The target is a bacterial deoxyribose-phosphate aldolase.

Target sequence: MDLNSLIDHTLLKPTATKQDIIKLCAEAKAYGFWSVCVNPVWVKLARKQGVRVCSVIGFPLGANTLAIKTAEIKQAVADGADELDIVINQAGNILEEVRLAVKAAEGKIVKIIIETCYLTDKEKISAAKLVKAGGADFVKTSTGFGSAGATVEDIRLLRKIVGSDFGVKASGGIKTREQAEAMIKAGANRIGTSSGIEICR

Starting minibinder sequence: MEEKVTIVIKEPRRLELPGEEFTAKNPGEYRFIVKRLPGDEVAVTVELPRFIGVFVIDDSALFDEVVEYLREVARQ

Backbone model:
Amino acid sequence: MDLNSLIDHTLLKPTATKQDIIKLCAEAKAYGFWSVCVNPVWVKLARKQGVRVCSVIGFPLGANTLAIKTAEIKQAVADGADELDIVINQAGNILEEVRLAVKAAEGKIVKIIIETCYLTDKEKISAAKLVKAGGADFVKTSTGFGSAGATVEDIRLLRKIVGSDFGVKASGGIKTREQAEAMIKAGANRIGTSSGIEICR
Amino acid sequence: MEEKVTIVIKEPRRLELPGEEFTAKNPGEYRFIVKRLPGDEVAVTVELPRFIGVFVIDDSALFDEVVEYLREVARQ
């Protein structure tokens, strides 16, 4: 299975430098990764490197107000983001937040991070339904900063709920080819990882 | 082995692949890559208008049926 085109090559460390982002982008080009996934401050730089750019929004806590998340989305789009990975507030009106995010994204790909490690199965089901109903393109499991990352069981559940013509992104703790392949077999069609080179080597 | 099939979708359509059902919601070119996997499975990668989809079918005997179905749709 060719995994390269399913990888969002990720660098989200708070200590990331300009040179780290340039290297990340060069790696994505050399390996044919789908995108780079970066913090909003790096979107303009990454875009200049000639790669597809995914920006995280409200990351990692999902605790920003809706107005601030909306502004961050709009700014990331203006800076050249092609995709947006948005952490939702689980305690709020999920459907409203997703709808506002989709509108703010102006046609760019919207992925909604639900942070599965903090949810019961019933909550995962409800969130996935609302993510789809709100008009997002993907449901995404994890920030990579929570207590756990993607599991095969969660990916199977999410795929079942959202159906075949919808995105499921697995992230958090995916470091080996075997792990990435297991997520794809379970129903993921995008992998968020900082280990893209090792997975695809 | 892998096989590639391109289907042009002009209006929303349901594709009833052997072992999997797929709804094509958006107009555009859908490029399917059908590949046998080592575990007696078939991977179907589809380039959708907005992103790439993947299905894994748990029966490698369905490889030829999937490819022929897609080719039949492409000829329509």

All structures and binding outcomes below were estimated by computation, and none was measured.

Here's what A43G plus R50Q did to this binder: it sharply lowered predicted affinity, leaving no reliable bound model. The binder's loop residue Arg50 had formed a salt bridge with the target's Asp137, hydrogen-bonded to the backbone of Gly107 and rested against Ile109. Its strand residue Ala43 had no stable contact. Glutamine is shorter than arginine and uncharged, so losing the salt bridge was a plausible cause, although glycine could also have destabilized the strand.

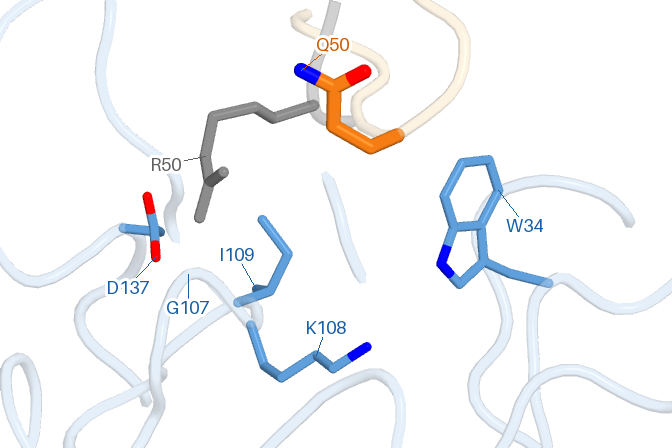
R50Q near target Trp34, Gly107, Lys108, Ile109 and Asp137, with the old side chain gray, the new one orange and target residues blue. Here and below, any dashes link polar atoms that lie close in one sampled model; the description keeps to bonds found in a majority of the models.

For binding to the target, L37W was predicted to be about neutral. The binder's strand residue Leu37 lay against target Met1. Tryptophan kept that contact and reached Glu181 and Ile184, while binder Val54 also met Met1. There was evidently room for a large ring, but the added contact brought no clear benefit, so Leu37 stayed.

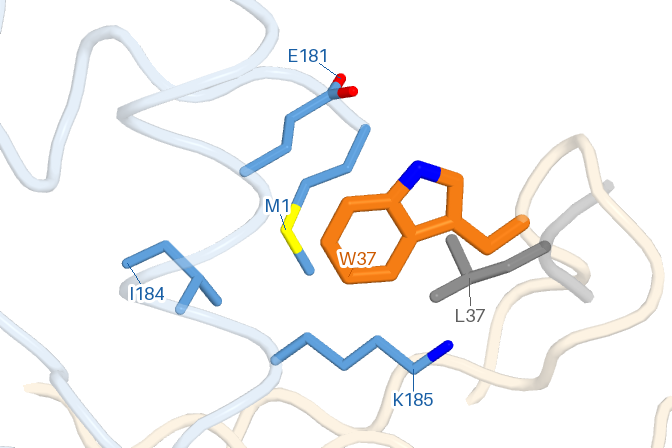
L37W beside target Met1, Glu181, Ile184 and Lys185.

Upon E21Q, F22Y, F51A and F55L, the modeled complex formed far less readily, and no dependable pose emerged. The binder's loop residue Phe51 had packed against target Phe138, Phe166 and Gly167. On the binder's strands, Glu21 had made a backbone hydrogen bond to target Ser164, Phe22 had leaned on that serine, and Phe55 had no persistent contact. Removing the Phe51 ring from a partly aromatic patch was the likeliest problem, but the replacements could not be separated.

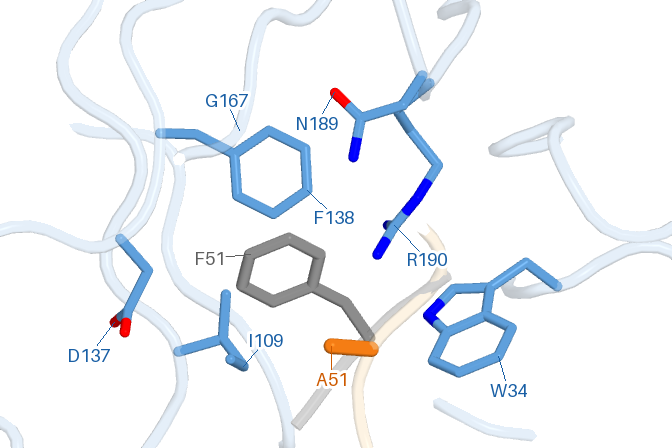
F51A, with the mutant laid onto the earlier design's pose, near target Trp34, Ile109, Asp137, Phe138, Gly167, Asn189 and Arg190.

Against the target, the mutant carrying L37F, E41S, R50A and V56A was predicted to perform far worse than the best design so far, and it could not be placed with confidence. Alanine could supply neither the charge nor the reach of binder Arg50. The replacements also removed binder Glu41's salt bridge to target Lys185, shortened Val56, which had packed on that lysine, and altered the residue facing target Met1. Losing charge pairs on both sides of the site may have contributed.

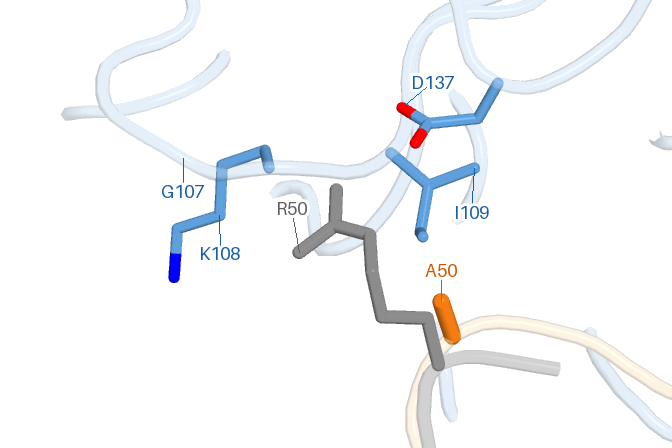
R50A near target Gly107, Lys108, Ile109 and Asp137.

What was modeled next was E21D, L37E, L48I and F51L, and the combination appeared to impair binding severely. No trustworthy pose remained to inspect. Leucine kept binder position 51 hydrophobic but lacked the flat ring that had met target Phe138, and Glu37 put a charge where leucine had touched target Met1. Either could have hurt. Binder Glu21 had bonded through its backbone, and Leu48 had only grazed target Asp165, so those replacements were less obvious suspects.

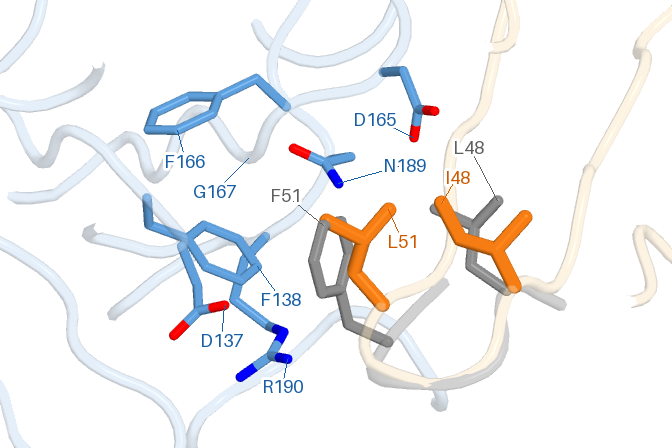
F51L and L48I near target Asp137, Phe138, Asp165, Phe166, Gly167, Asn189 and Arg190.

Here's what E20S, F22Y, F51I and G53L did together: they lowered predicted affinity. Binder Ile51 still touched target Phe138 but lost Phe166 and Gly167, suggesting that isoleucine covered the patch less well than phenylalanine. Leu53 only skimmed target Ser164, Asp165 and Asn189, Tyr22 rested on Asp165 instead of Ser164, and Ser20 lost a faint contact with Ser164. New packing by binder Lys35 on target Met1 and by Ile52 on Ser5 did not compensate.

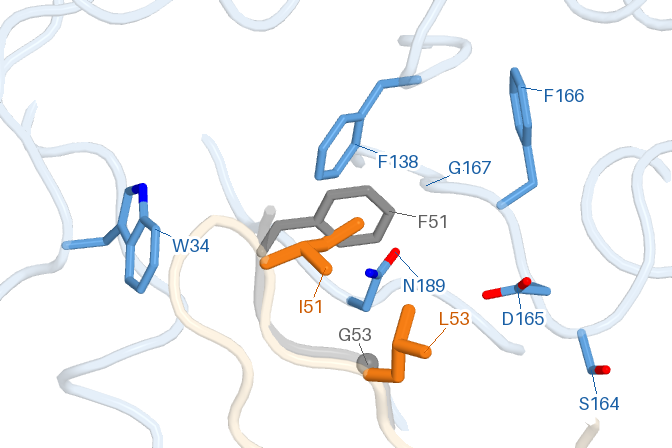
F51I and G53L near target Trp34, Phe138, Ser164, Asp165, Phe166, Gly167 and Asn189.

For predicted binding, F22N was detrimental. Binder Phe22 had packed against target Ser164, whereas the smaller, polar asparagine hardly reached it. This replacement came alone, so the loss belonged to position 22. The ring probably provided useful surface against the target loop, and it may have supported the binder's own fold too.

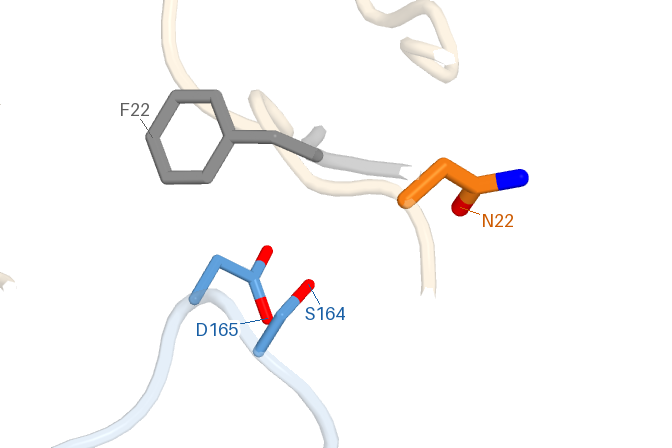
F22N beside target Ser164 and Asp165.

Upon G53M and V66L, the complex was predicted to form more readily. Binder Gly53, in the strand running along the target, had only brushed Asn189. Methionine packed against both Asn189 and Phe166, its flexible side chain apparently filling space that glycine left empty. Position 66, in the binder's helix, had no lasting target contact with either residue. That made Met53 the more likely contributor, though it was not tested alone. This mutant became the best design so far, and both replacements were carried forward.

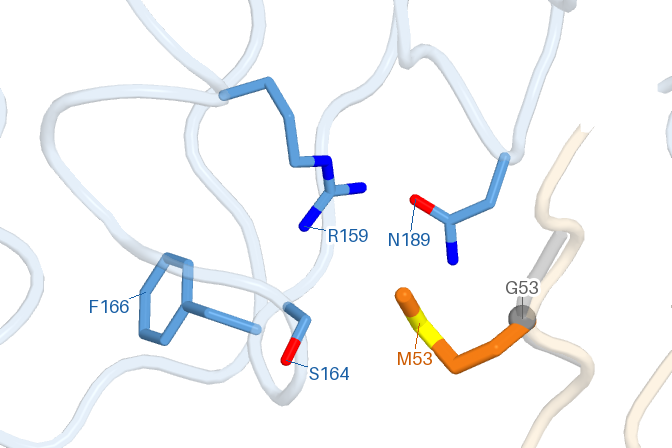
G53M near target Arg159, Ser164, Phe166 and Asn189.

Against the target, the F22Y and F32W form performed worse in the prediction than the best design so far. Binder Phe22 now touched target Ser164 only lightly, and tyrosine packed on both Ser164 and Asp165. Strand position 32 stayed off the interface. The added contact did not explain the decline, which might have come from the new hydroxyl or from fitting tryptophan into the binder.

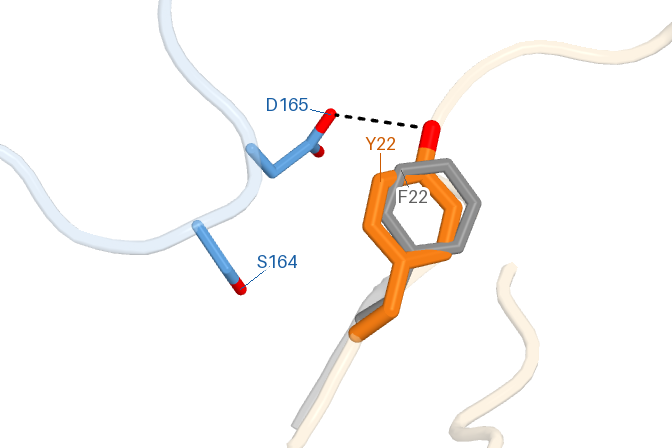
F22Y beside target Ser164 and Asp165.

What was modeled in the next mutant was P12R, and it appeared to leave binding essentially unaffected. Neither proline nor arginine in this binder loop made steady contact with the target, so the added positive charge had no evident partner there. The replacement was not kept.

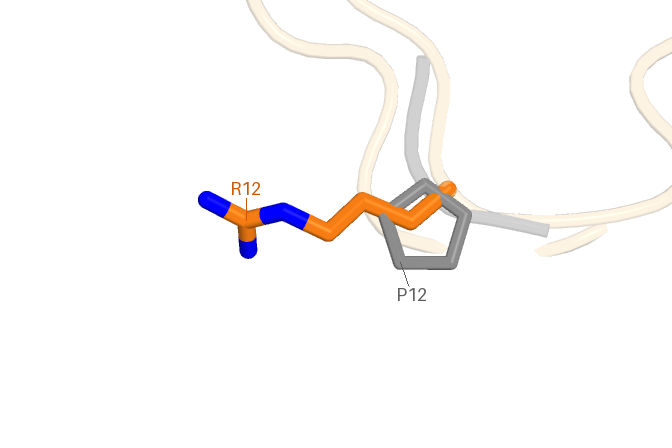
P12R, with no target residue close enough to be drawn.

Here's what E20F, N26I, F55Y and I57K did to the binder: they raised its predicted affinity. Binder Phe55 had by now come to rest on target Ser164. Tyrosine preserved that packing and added a hydrogen bond to the serine's backbone, which its hydroxyl could plausibly supply. Phe20 gave up a marginal contact with Ser164, positions 26 and 57 had no regular contact before or after, and binder Lys25 lost a salt bridge to target Asp165. Tyr55 offered the clearest explanation, without being isolated. All four replacements were carried into the new best design so far.

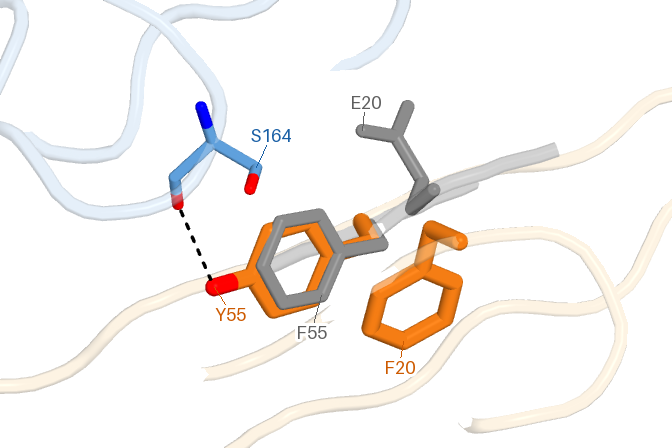
F55Y and E20F, with target Ser164.

For binding to the target, K25E was predicted to be strongly detrimental. The binder's loop residue Lys25 only grazed target Asp165 at this stage, but glutamate placed a negative charge next to that aspartate. Repulsion was the natural inference, and it suggested that charge could matter even where direct contact was slight.

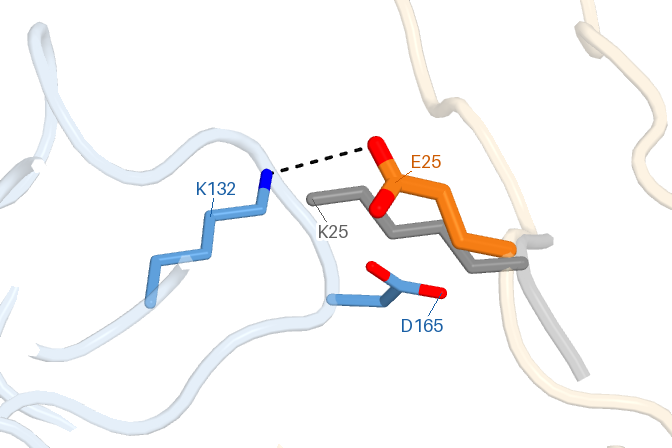
K25E, with the old binder laid onto the new pose, near target Lys132 and Asp165.

Upon R50F and M53V, the predicted complex formed much less readily, with no credible bound arrangement. Phenylalanine could not reproduce binder Arg50's salt bridge to target Asp137 or its side-chain hydrogen bonding. Valine was probably too short to match Met53's packing on target Phe166 and Asn189. Every mutant lacking Arg50 had fared this badly, although each also carried other replacements.

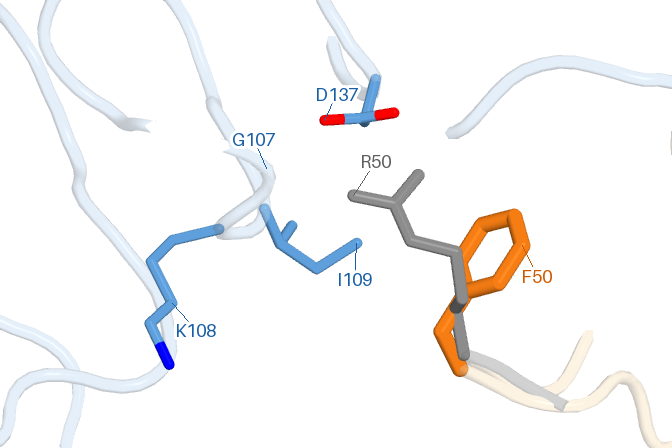
R50F near target Gly107, Lys108, Ile109 and Asp137.

Against the target, the F51S and M53F form was computed to perform worse than the best design so far. Binder Phe51 had been nestled against target Trp34, Ile109 and Phe138, whereas serine made only glancing contacts with Trp34, Phe138 and Asn189. Its neighbor Arg50 also lost the salt bridge to Asp137. Phe53 retained methionine's contacts and added target Asp165, binder Lys25 regained its salt bridge, and Ile52 reached target Ser5. Those gains apparently could not offset the weakened loop at positions 50 and 51.

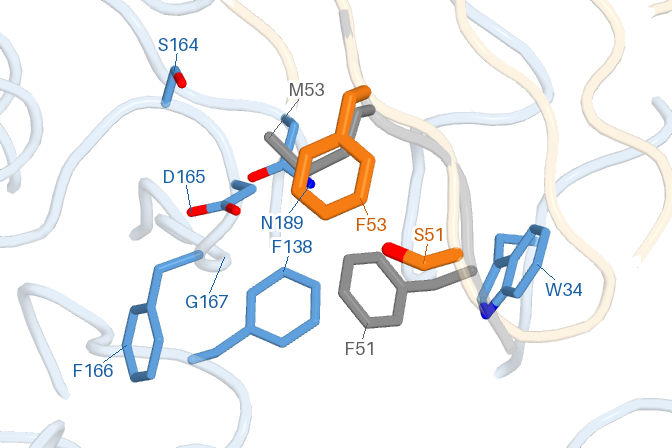
M53F and F51S near target Trp34, Phe138, Ser164, Asp165, Phe166, Gly167 and Asn189.

What was modeled in this case was L48T, and it appeared to enhance binding. Neither residue at this binder loop position touched the target consistently, so contacts did not explain the gain. Threonine may have helped shape the loop carrying Arg50 and Phe51, but that was only a guess. The replacement was kept.

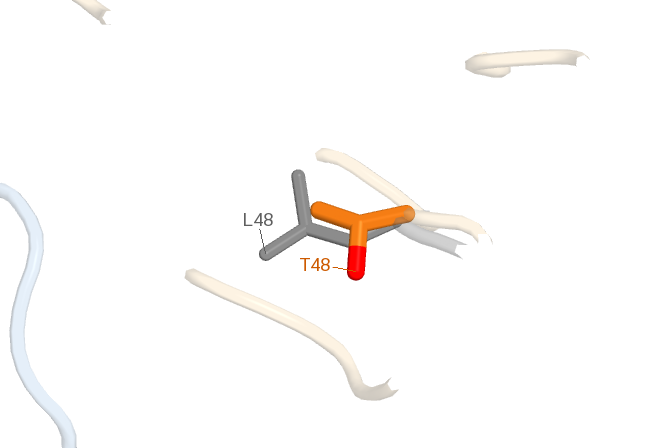
L48T, with no target residue near enough to be shown.

That mutant was the best overall, combining E20F, N26I, L48T, G53M, F55Y, I57K and V66L. It was predicted to bind far better than the starting design, with a confidently modeled interface.

Final sequence: MEEKVTIVIKEPRRLELPGFEFTAKIPGEYRFIVKRLPGDEVAVTVETPRFIMVYVKDDSALFDELVEYLREVARQ

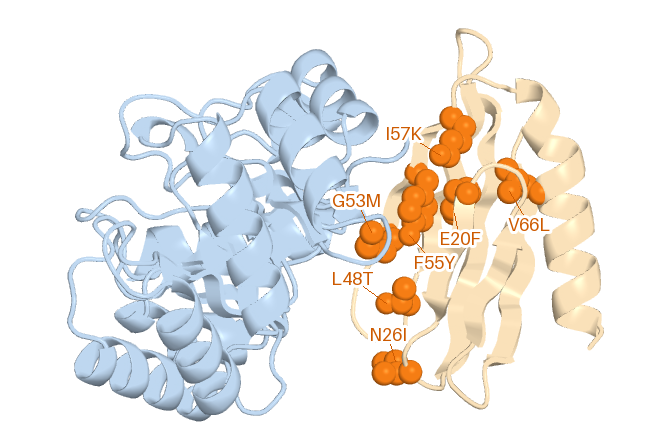
The whole final complex, with the target pale blue, the binder pale orange and side chains that differ from the start as orange spheres.

The predictions favored a binder whose interface centered on positions 50 to 56. They preferred arginine at 50 for target Asp137 and the Gly107 backbone, and phenylalanine at 51 against Trp34, Ile109 and Phe138. A long hydrophobic side chain such as methionine suited 53, against target Phe166 and Asn189, and tyrosine suited 55, bonding to the Ser164 backbone. Binder Ile52 and Val54, never varied, covered target Leu6, Trp34 and Ile184, with Ile52 also making a backbone hydrogen bond to Asn189.

Around that core, the favored design met target Lys185 with acidic Glu41 and Asp58 and nonpolar Val56, and it met target Asp165 with hydrogen bonds from Thr23 and Lys25. Phenylalanine was preferred at binder position 22 and threonine at 48, while extra bulk at 37 earned nothing. The predictions argued against an acid at 25 and asparagine at 22 and, on evidence from combined replacements only, against giving up Arg50's charge or Phe51's ring.